Client: My target is 50S ribosomal protein L29 from Gluconobacter, with this sequence: MMSRELKELETARSEMREVRDFLKRADVKAALSGLNSDALFEVTFRASRSIVRINNVIERQQQLETA

The starting binder is an antibody Fv: VH: QVQLVQSGAEVKKPGASVKVSCKASGYTFDFNFIHWVRQAPGQGLEWVGWISPDFGNEFYAQKFRGRVTMTRDTSISTAYMELSRLRSDDTAVYYCARLELTDYYSFPAYWGRGTLVTVSS VL: QAVLTQPPSVSGAPGQRVTISCTGSSSNIGKGYNVHWYQQLPGTAPKLLIYGNNERPSGVPDRFSGSKSGTSASLAITGLQAEDEADYYCQSSDRNERILVFGGGTQLTVL

Predicted structure:
Amino acid sequence: MMSRELKELETARSEMREVRDFLKRADVKAALSGLNSDALFEVTFRASRSIVRINNVIERQQQLETA
Amino acid sequence: QVQLVQSGAEVKKPGASVKVSCKASGYTFDFNFIHWVRQAPGQGLEWVGWISPDFGNEFYAQKFRGRVTMTRDTSISTAYMELSRLRSDDTAVYYCARLELTDYYSFPAYWGRGTLVTVSS
Amino acid sequence: QAVLTQPPSVSGAPGQRVTISCTGSSSNIGKGYNVHWYQQLPGTAPKLLIYGNNERPSGVPDRFSGSKSGTSASLAITGLQAEDEADYYCQSSDRNERILVFGGGTQLTVL
């Protein structure tokens, strides 16, 4: 049973969602866009991809534990 | 058993729009990218774009920018692709797929069965 | 839109080995991005055949294998069988991983 590790991953996913929510704020998006034309998209893309990767590991672990 | 179930075939006239749906099951829809890929008759696969269902971020291939809109409804685990100002060369099978944009450990890709969109006058 | 280059067709006899090349550039495969392969049987959706350059999903026979070197990738099929007759596509990411690129496709004929 990897219940502790699963909870740590769920926490990491939740924290990354908070980062992504922060990046979706209008004032933050305006500041990042002011740095260069790609800064906002790059940061939000990386955050989204990180959430996807963490979630895929969580899903795999859950399948192993409930199968 | 990841499944992507797409809406049925469409016949449209030039200038019209089409909206194709892709209902996901067997996984947590919110935390995975959905890609749209089309295939014209006798041709290869052409990437149209992706959407992240969690926050609705999307990115389109340059060829389709201005004509394509990708949306989702997380309450019913469904992604949508709408293509406007249709032309005869938009005739294709349109696939949704769970593909990853990663340069590290990848997860297996899953494809819908495709939706044939025919554009003819 | 960037395209990975594949031979339009290859052929082989049953039991033989064939390879399908997938040539990219420094902006895609050459940046170290993974290469995935799909098999498409006539009238069906593509099916994942190889992912992460050389990984086989469950249910794919070990006679299918993949490799990557430099700016190119290769799919090898040994012990060729009639049911292998299909179209094969390679796929990678481009530039900063936001863009997917496919190969032009290879039609495999089993003679």

How does it sit on the target?

Consultant: It lies against a helical, arginine-rich surface. Numbering sequentially along each chain, heavy-chain F33, W50 and F59 cover a patch around target F41, F45 and V52. Heavy-chain D54 and R98 form salt bridges with target R20 and E59, respectively, and light-chain E97 pairs with target R46 and R49. Every structure here, and every gain, loss or lack of change, is computed rather than measured.

Client: What happens with heavy-chain F55Y/N57D in CDR-H2?

Consultant: F55 rests against target R20 and K24, while N57 grazes target T44 and S48. The pair is expected to reduce affinity sharply. No reliable pose emerges, so neither the added hydroxyl nor the new charge can be singled out.

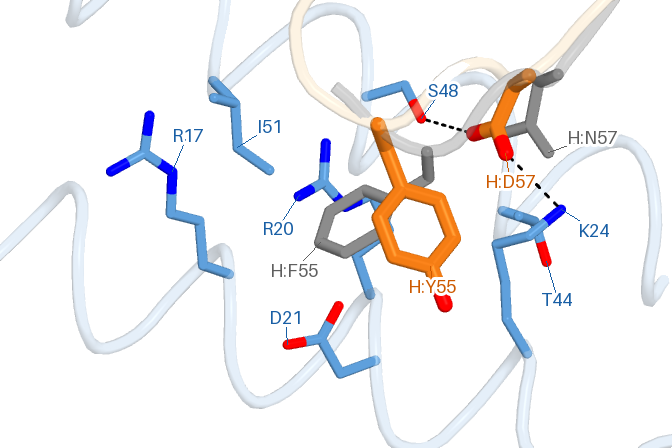
Heavy-chain F55Y/N57D, with old side chains in gray, new ones in orange and target residues, including R20, K24, T44 and S48, in blue. In every panel, a dashed line is a polar contact in that particular model; the text counts only contacts that most of the models share.

Client: And heavy-chain F55E alone, beside those same basic residues?

Consultant: Predicted binding is reduced, and the binder's placement becomes uncertain. Glutamate looks complementary to arginine and lysine, but the ring probably contributes by lying along their long hydrocarbon stems.

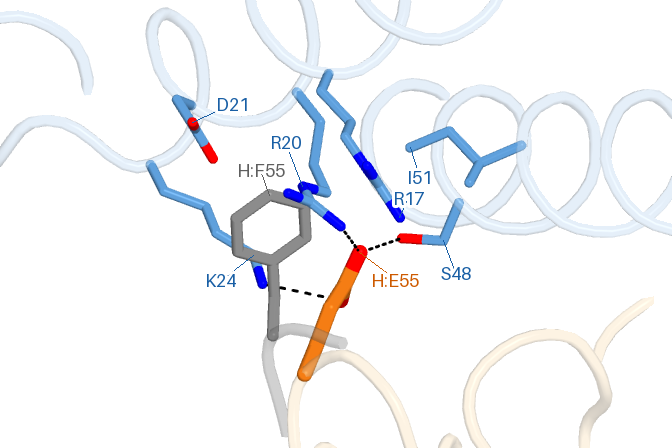
Heavy-chain F55E, with target R17, R20 and K24.

Client: In CDR-H1, heavy-chain F33 sits among target F45, S48, R49 and V52. What about F33Q?

Consultant: It is expected to reduce affinity greatly. There is no dependable pose to inspect, but a flexible, polar amide is plausibly a poor replacement for a ring in this largely nonpolar spot.

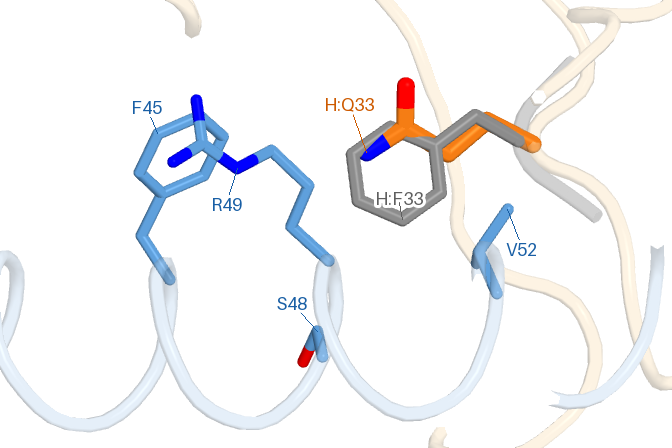
Heavy-chain F33Q laid onto the earlier design's pose, with target F45, S48, R49 and V52.

Client: How does heavy-chain F33H fare in that spot?

Consultant: Predicted binding is again much reduced, with no clear placement. Histidine is smaller and more polar than phenylalanine, which suggests that a ring alone is not enough.

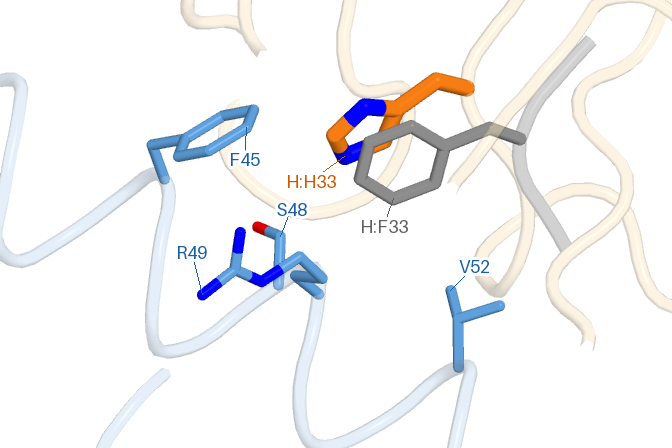
Heavy-chain F33H, with target F45, S48, R49 and V52.

Client: What about heavy-chain N32F/Y105S?

Consultant: N32, in CDR-H1, only brushes target V52, N55, N56 and E59, and Y105, in CDR-H3, skims target R53. Predicted binding is improved, and this variant becomes the baseline. F32 lies against target V52, N55 and E59, while S105 makes no lasting contact. Elsewhere, heavy-chain D54 trades its salt bridge for a hydrogen bond to target S48. Fuller packing by the new ring is a plausible cause, though the two substitutions cannot be separated.

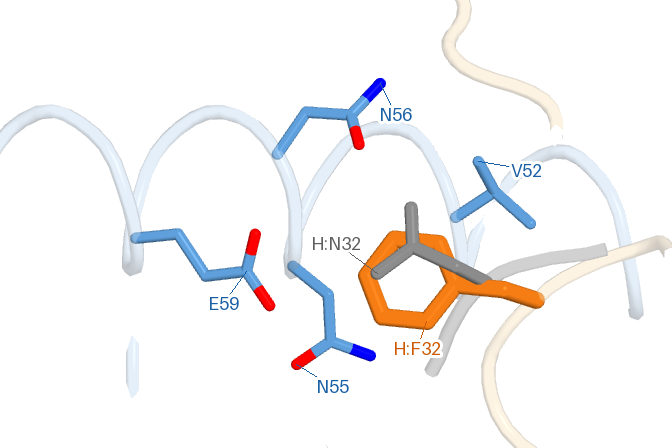
Heavy-chain N32F, with target V52, N55, N56 and E59.

Client: Light-chain E97, in CDR-L3, bridges target R46 and R49. What does E97I do?

Consultant: A large loss of affinity is expected, and the complex has no convincing pose. Isoleucine cannot pair with either arginine, so the missing charge probably matters.

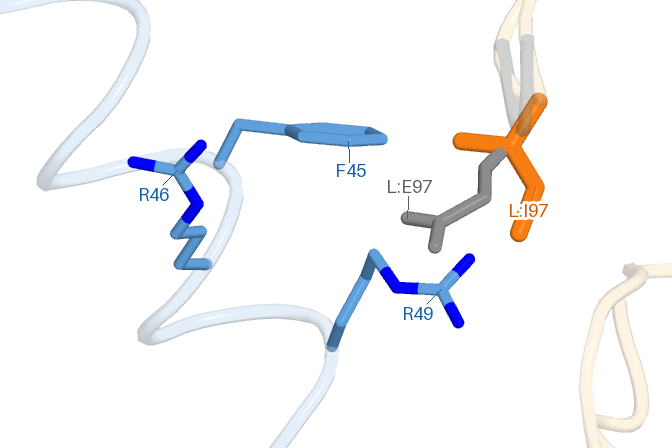
Light-chain E97I, with target F45, R46 and R49.

Client: And heavy-chain D103P in CDR-H3?

Consultant: D103 makes a backbone hydrogen bond to target R53. Predicted binding is strongly reduced. No trustworthy pose remains, but proline restricts the backbone and lacks an amide hydrogen, so it may disturb the loop shape behind that bond.

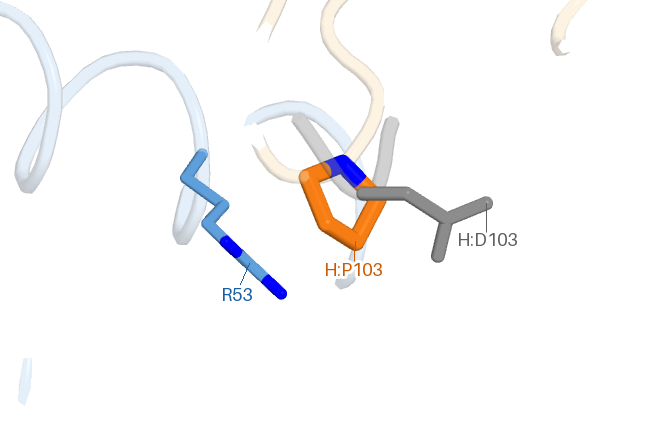
Heavy-chain D103P, with target R53.

Client: In the same loop, heavy-chain R98 pairs with target E59. What about R98Q?

Consultant: That is expected to reduce affinity severely, and it leaves the binding geometry unresolved. Glutamine can form hydrogen bonds but has no charge, which points to the salt bridge as the important feature.

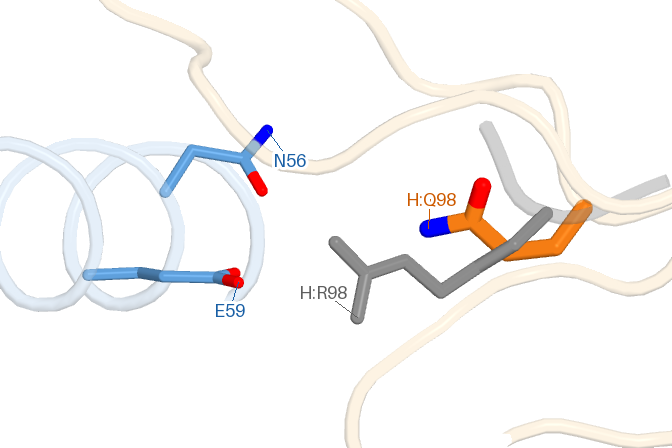
Heavy-chain R98Q, with target N56 and E59.

Client: Suppose heavy-chain F31L comes together with light-chain E97D?

Consultant: F31, in CDR-H1, touches target R13, R17, I51 and N55, while E97 holds target R46 and R49. Predicted binding is reduced. Of those partners, L31 keeps only N55 and D97 only R49, although light-chain N96 gains a backbone hydrogen bond to target R46. Both new side chains engage less of the target, and either could be responsible.

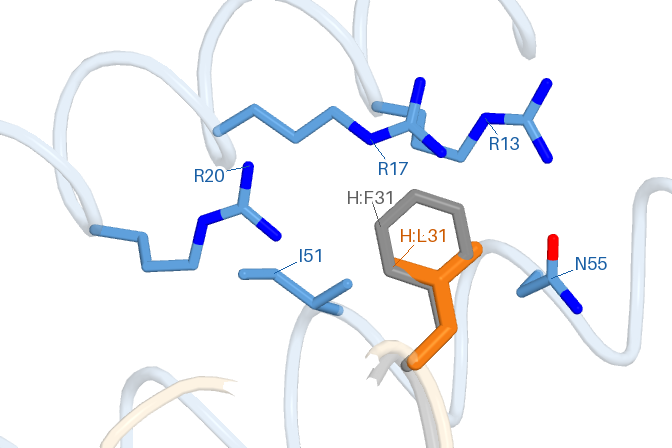
Heavy-chain F31L, with target R13, R17, I51 and N55.

Client: Heavy-chain F59, in CDR-H2, just reaches target F41. How does F59W compare?

Consultant: It is expected to enhance affinity, and it joins the baseline. W59 settles against target F41, probably because the larger indole spans a gap that phenylalanine leaves open.

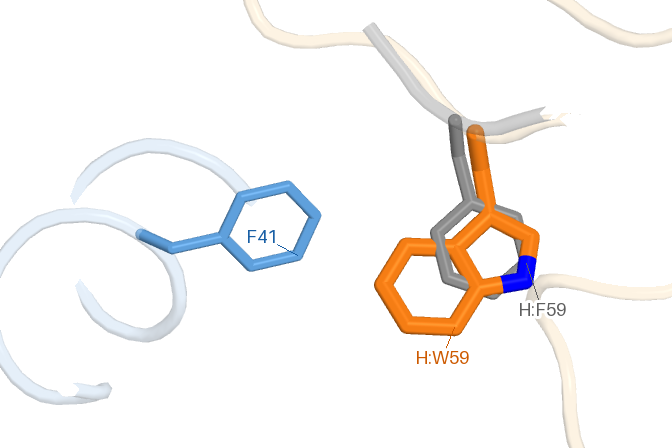
Heavy-chain F59W, with target F41.

Client: What about heavy-chain W59F/L101A?

Consultant: W59 has that contact with target F41. L101, in CDR-H3, nestles against target R49, V52 and R53, with a backbone hydrogen bond to target N56. Predicted binding is reduced. A101 keeps the hydrogen bond but loses the packing, and F59 hardly reaches its partner. Undoing the previous gain probably accounts for some of the drop, leaving alanine's share uncertain.

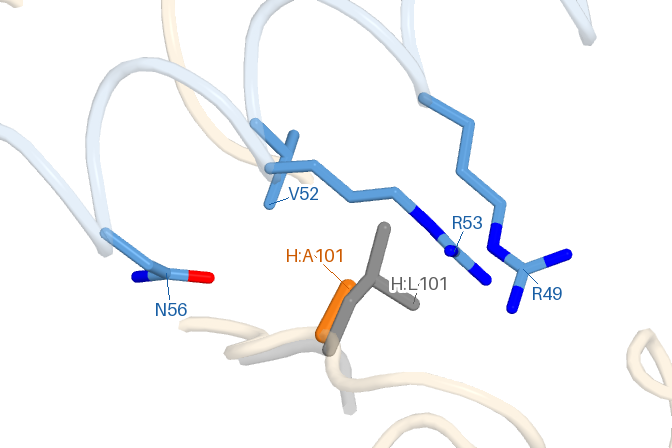
Heavy-chain L101A, with target R49, V52, R53 and N56.

Client: Heavy-chain F32 now rests on target V52 and N55. And F32Y?

Consultant: The substitution is expected to reduce affinity. Tyrosine keeps both contacts and adds a hydrogen bond to target E59, so the contacts do not explain the loss. An extra hydrogen bond is not automatically a net gain.

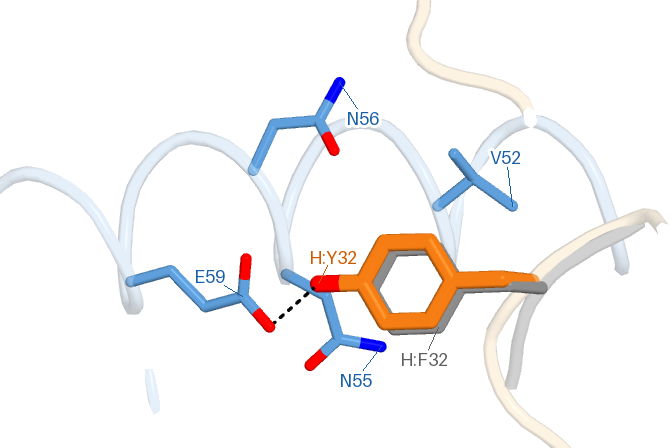
Heavy-chain F32Y, with target V52, N55 and E59.

Client: Back at the salt bridge to target E59, what does heavy-chain R98H do?

Consultant: Predicted binding is greatly reduced. H98 has no stable contact with the target, and the pose shifts. Heavy-chain D54 gains salt bridges to target R17 and R20, but both it and heavy-chain S52 lose hydrogen bonds to target S48. Like glutamine, the shorter, mostly neutral histidine seems unable to supply arginine's reach and charge.

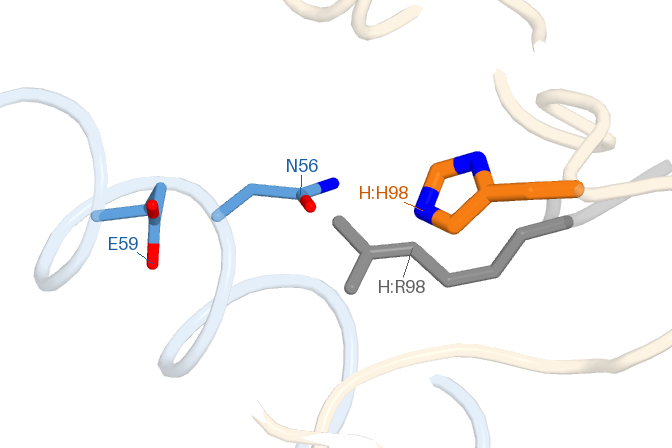
Heavy-chain R98H, with target N56 and E59.

Client: How about heavy-chain N57I?

Consultant: In the baseline, N57 leans on target F41 and hydrogen-bonds to target T44. A steep fall in affinity is expected. Isoleucine contacts target F41, T44 and F45 but cannot make that bond, and neighboring contacts rearrange, with heavy-chain D54 losing its bond to target S48. Added nonpolar contact apparently does not make up for these polar links.

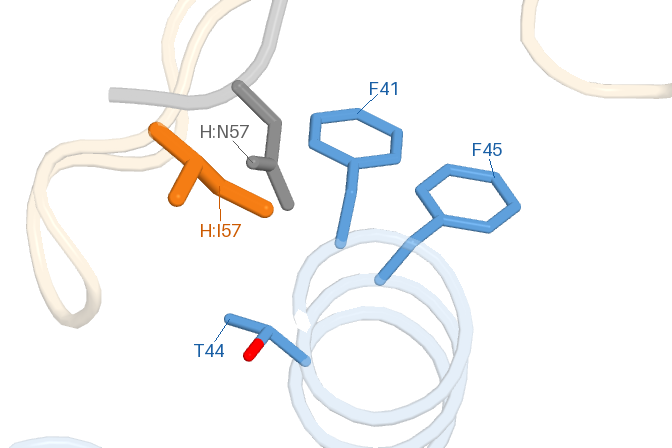
Heavy-chain N57I, with target F41, T44 and F45.

Client: And heavy-chain F32G/F33Y?

Consultant: Together these rings cover target F45, S48, R49, V52 and N55. Predicted binding is heavily reduced, and no credible pose is found. Glycine removes a ring and loosens the loop, while tyrosine may force a hydroxyl into a snug site. Either or both could be the cause.

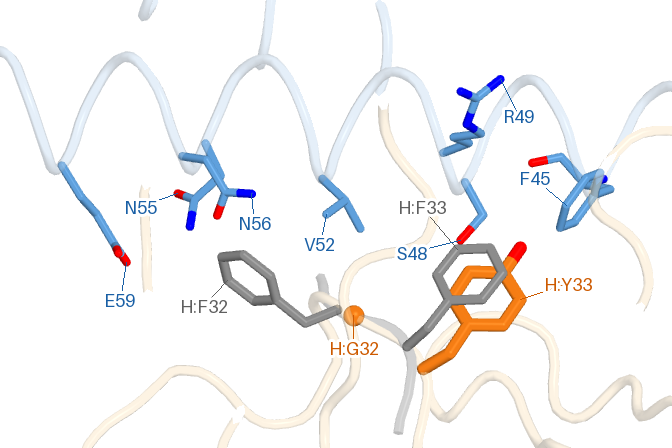
Heavy-chain F32G/F33Y, with target F45, S48, R49, V52 and N55.

Client: Heavy-chain F31 currently contacts target R17, I51 and N55. What about F31I?

Consultant: It is expected to reduce affinity substantially. I31 retains target I51 and N55 but loses R17. Heavy-chain F32 and F33 each give up some packing, and heavy-chain R98 loses its salt bridge, although heavy-chain D54 gains one. Branching close to the backbone may unsettle the neighboring rings.

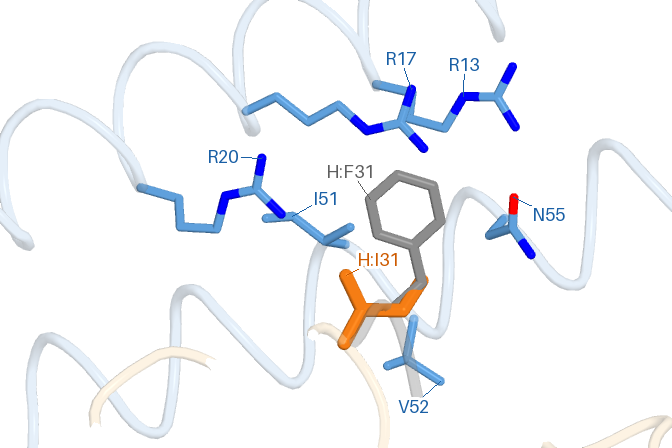
Heavy-chain F31I, with target R17, I51, V52 and N55.

Client: And heavy-chain F31D, starting from those same contacts?

Consultant: Predicted binding is greatly improved, making this the new baseline. D31 forms salt bridges with target R17 and R20, hydrogen-bonds to target N55 and still touches target I51. Target R20 also gains a backbone hydrogen bond with heavy-chain D30 and a salt bridge with heavy-chain D54. A carboxylate likely suits this basic, polar corner better than any of the hydrophobic side chains tried.

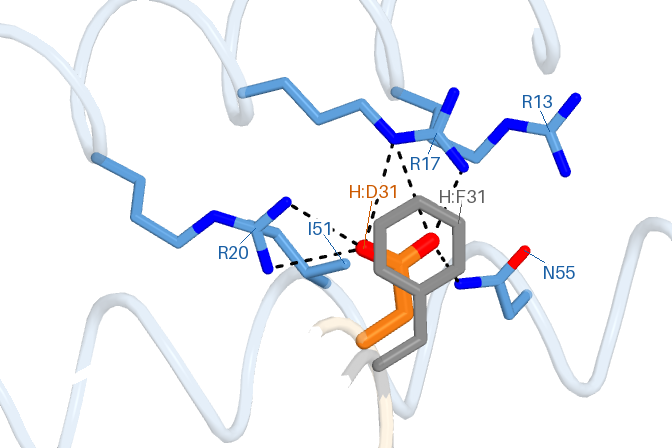
Heavy-chain F31D, with target R17, R20, I51 and N55.

Client: Heavy-chain Y110, in CDR-H3, lightly touches target Q63. What does Y110L do?

Consultant: Predicted binding is essentially unchanged, and the baseline keeps tyrosine. Leucine makes no persistent contact with the target, suggesting that this peripheral touch contributes little.

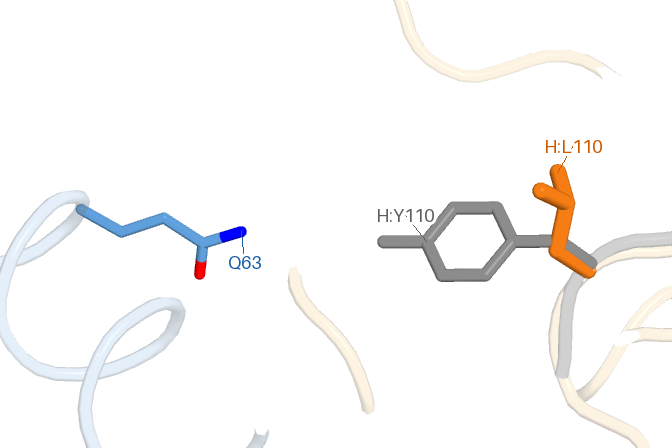
Heavy-chain Y110L, with target Q63.

Client: Which design comes out best overall?

Consultant: The one carrying heavy-chain F31D/N32F/F59W/Y105S, with the light chain unaltered. Its predicted binding is greatly improved over the start, and its interface is modelled with confidence. Its sequence is: VH: QVQLVQSGAEVKKPGASVKVSCKASGYTFDDFFIHWVRQAPGQGLEWVGWISPDFGNEWYAQKFRGRVTMTRDTSISTAYMELSRLRSDDTAVYYCARLELTDYSSFPAYWGRGTLVTVSS VL: QAVLTQPPSVSGAPGQRVTISCTGSSSNIGKGYNVHWYQQLPGTAPKLLIYGNNERPSGVPDRFSGSKSGTSASLAITGLQAEDEADYYCQSSDRNERILVFGGGTQLTVL

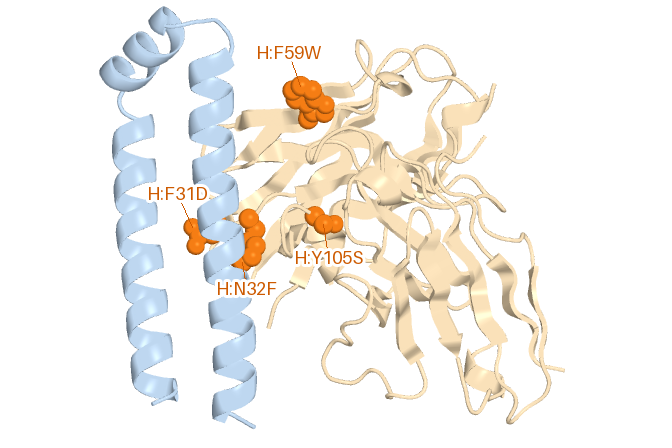
The whole final complex, with the target in pale blue, the binder in pale orange and side chains that differ from the start as orange spheres.

Client: So what does this target want from a binder?

Consultant: The predictions favor a nonpolar center flanked by matched charges. In the center, heavy-chain F32, F33 and L101 gather around target V52, while heavy-chain W50 and W59 cover the patch formed by target F41 and F45. Among the residues tried, phenylalanine is preferred at heavy-chain positions 32 and 33, and tryptophan at 59.

Around that center, they favor aspartate at heavy-chain 31 for target R17 and R20, glutamate at light-chain 97 for target R46 and R49, and arginine at heavy-chain 98 for target E59. The hydrogen bonds from heavy-chain N57 to target T44, and from the heavy-chain D103 backbone to target R53, also appear worth preserving. Heavy-chain 110 looks more tolerant.

They disfavor making the central rings more polar, neutralizing those salt bridges, and placing proline at heavy-chain 103 or isoleucine at heavy-chain 31 or 57. Charge matching also has to be judged site by site: heavy-chain 31 and 55 both face basic residues, yet an acid is expected to enhance affinity at 31, while 55 is predicted to do better with phenylalanine.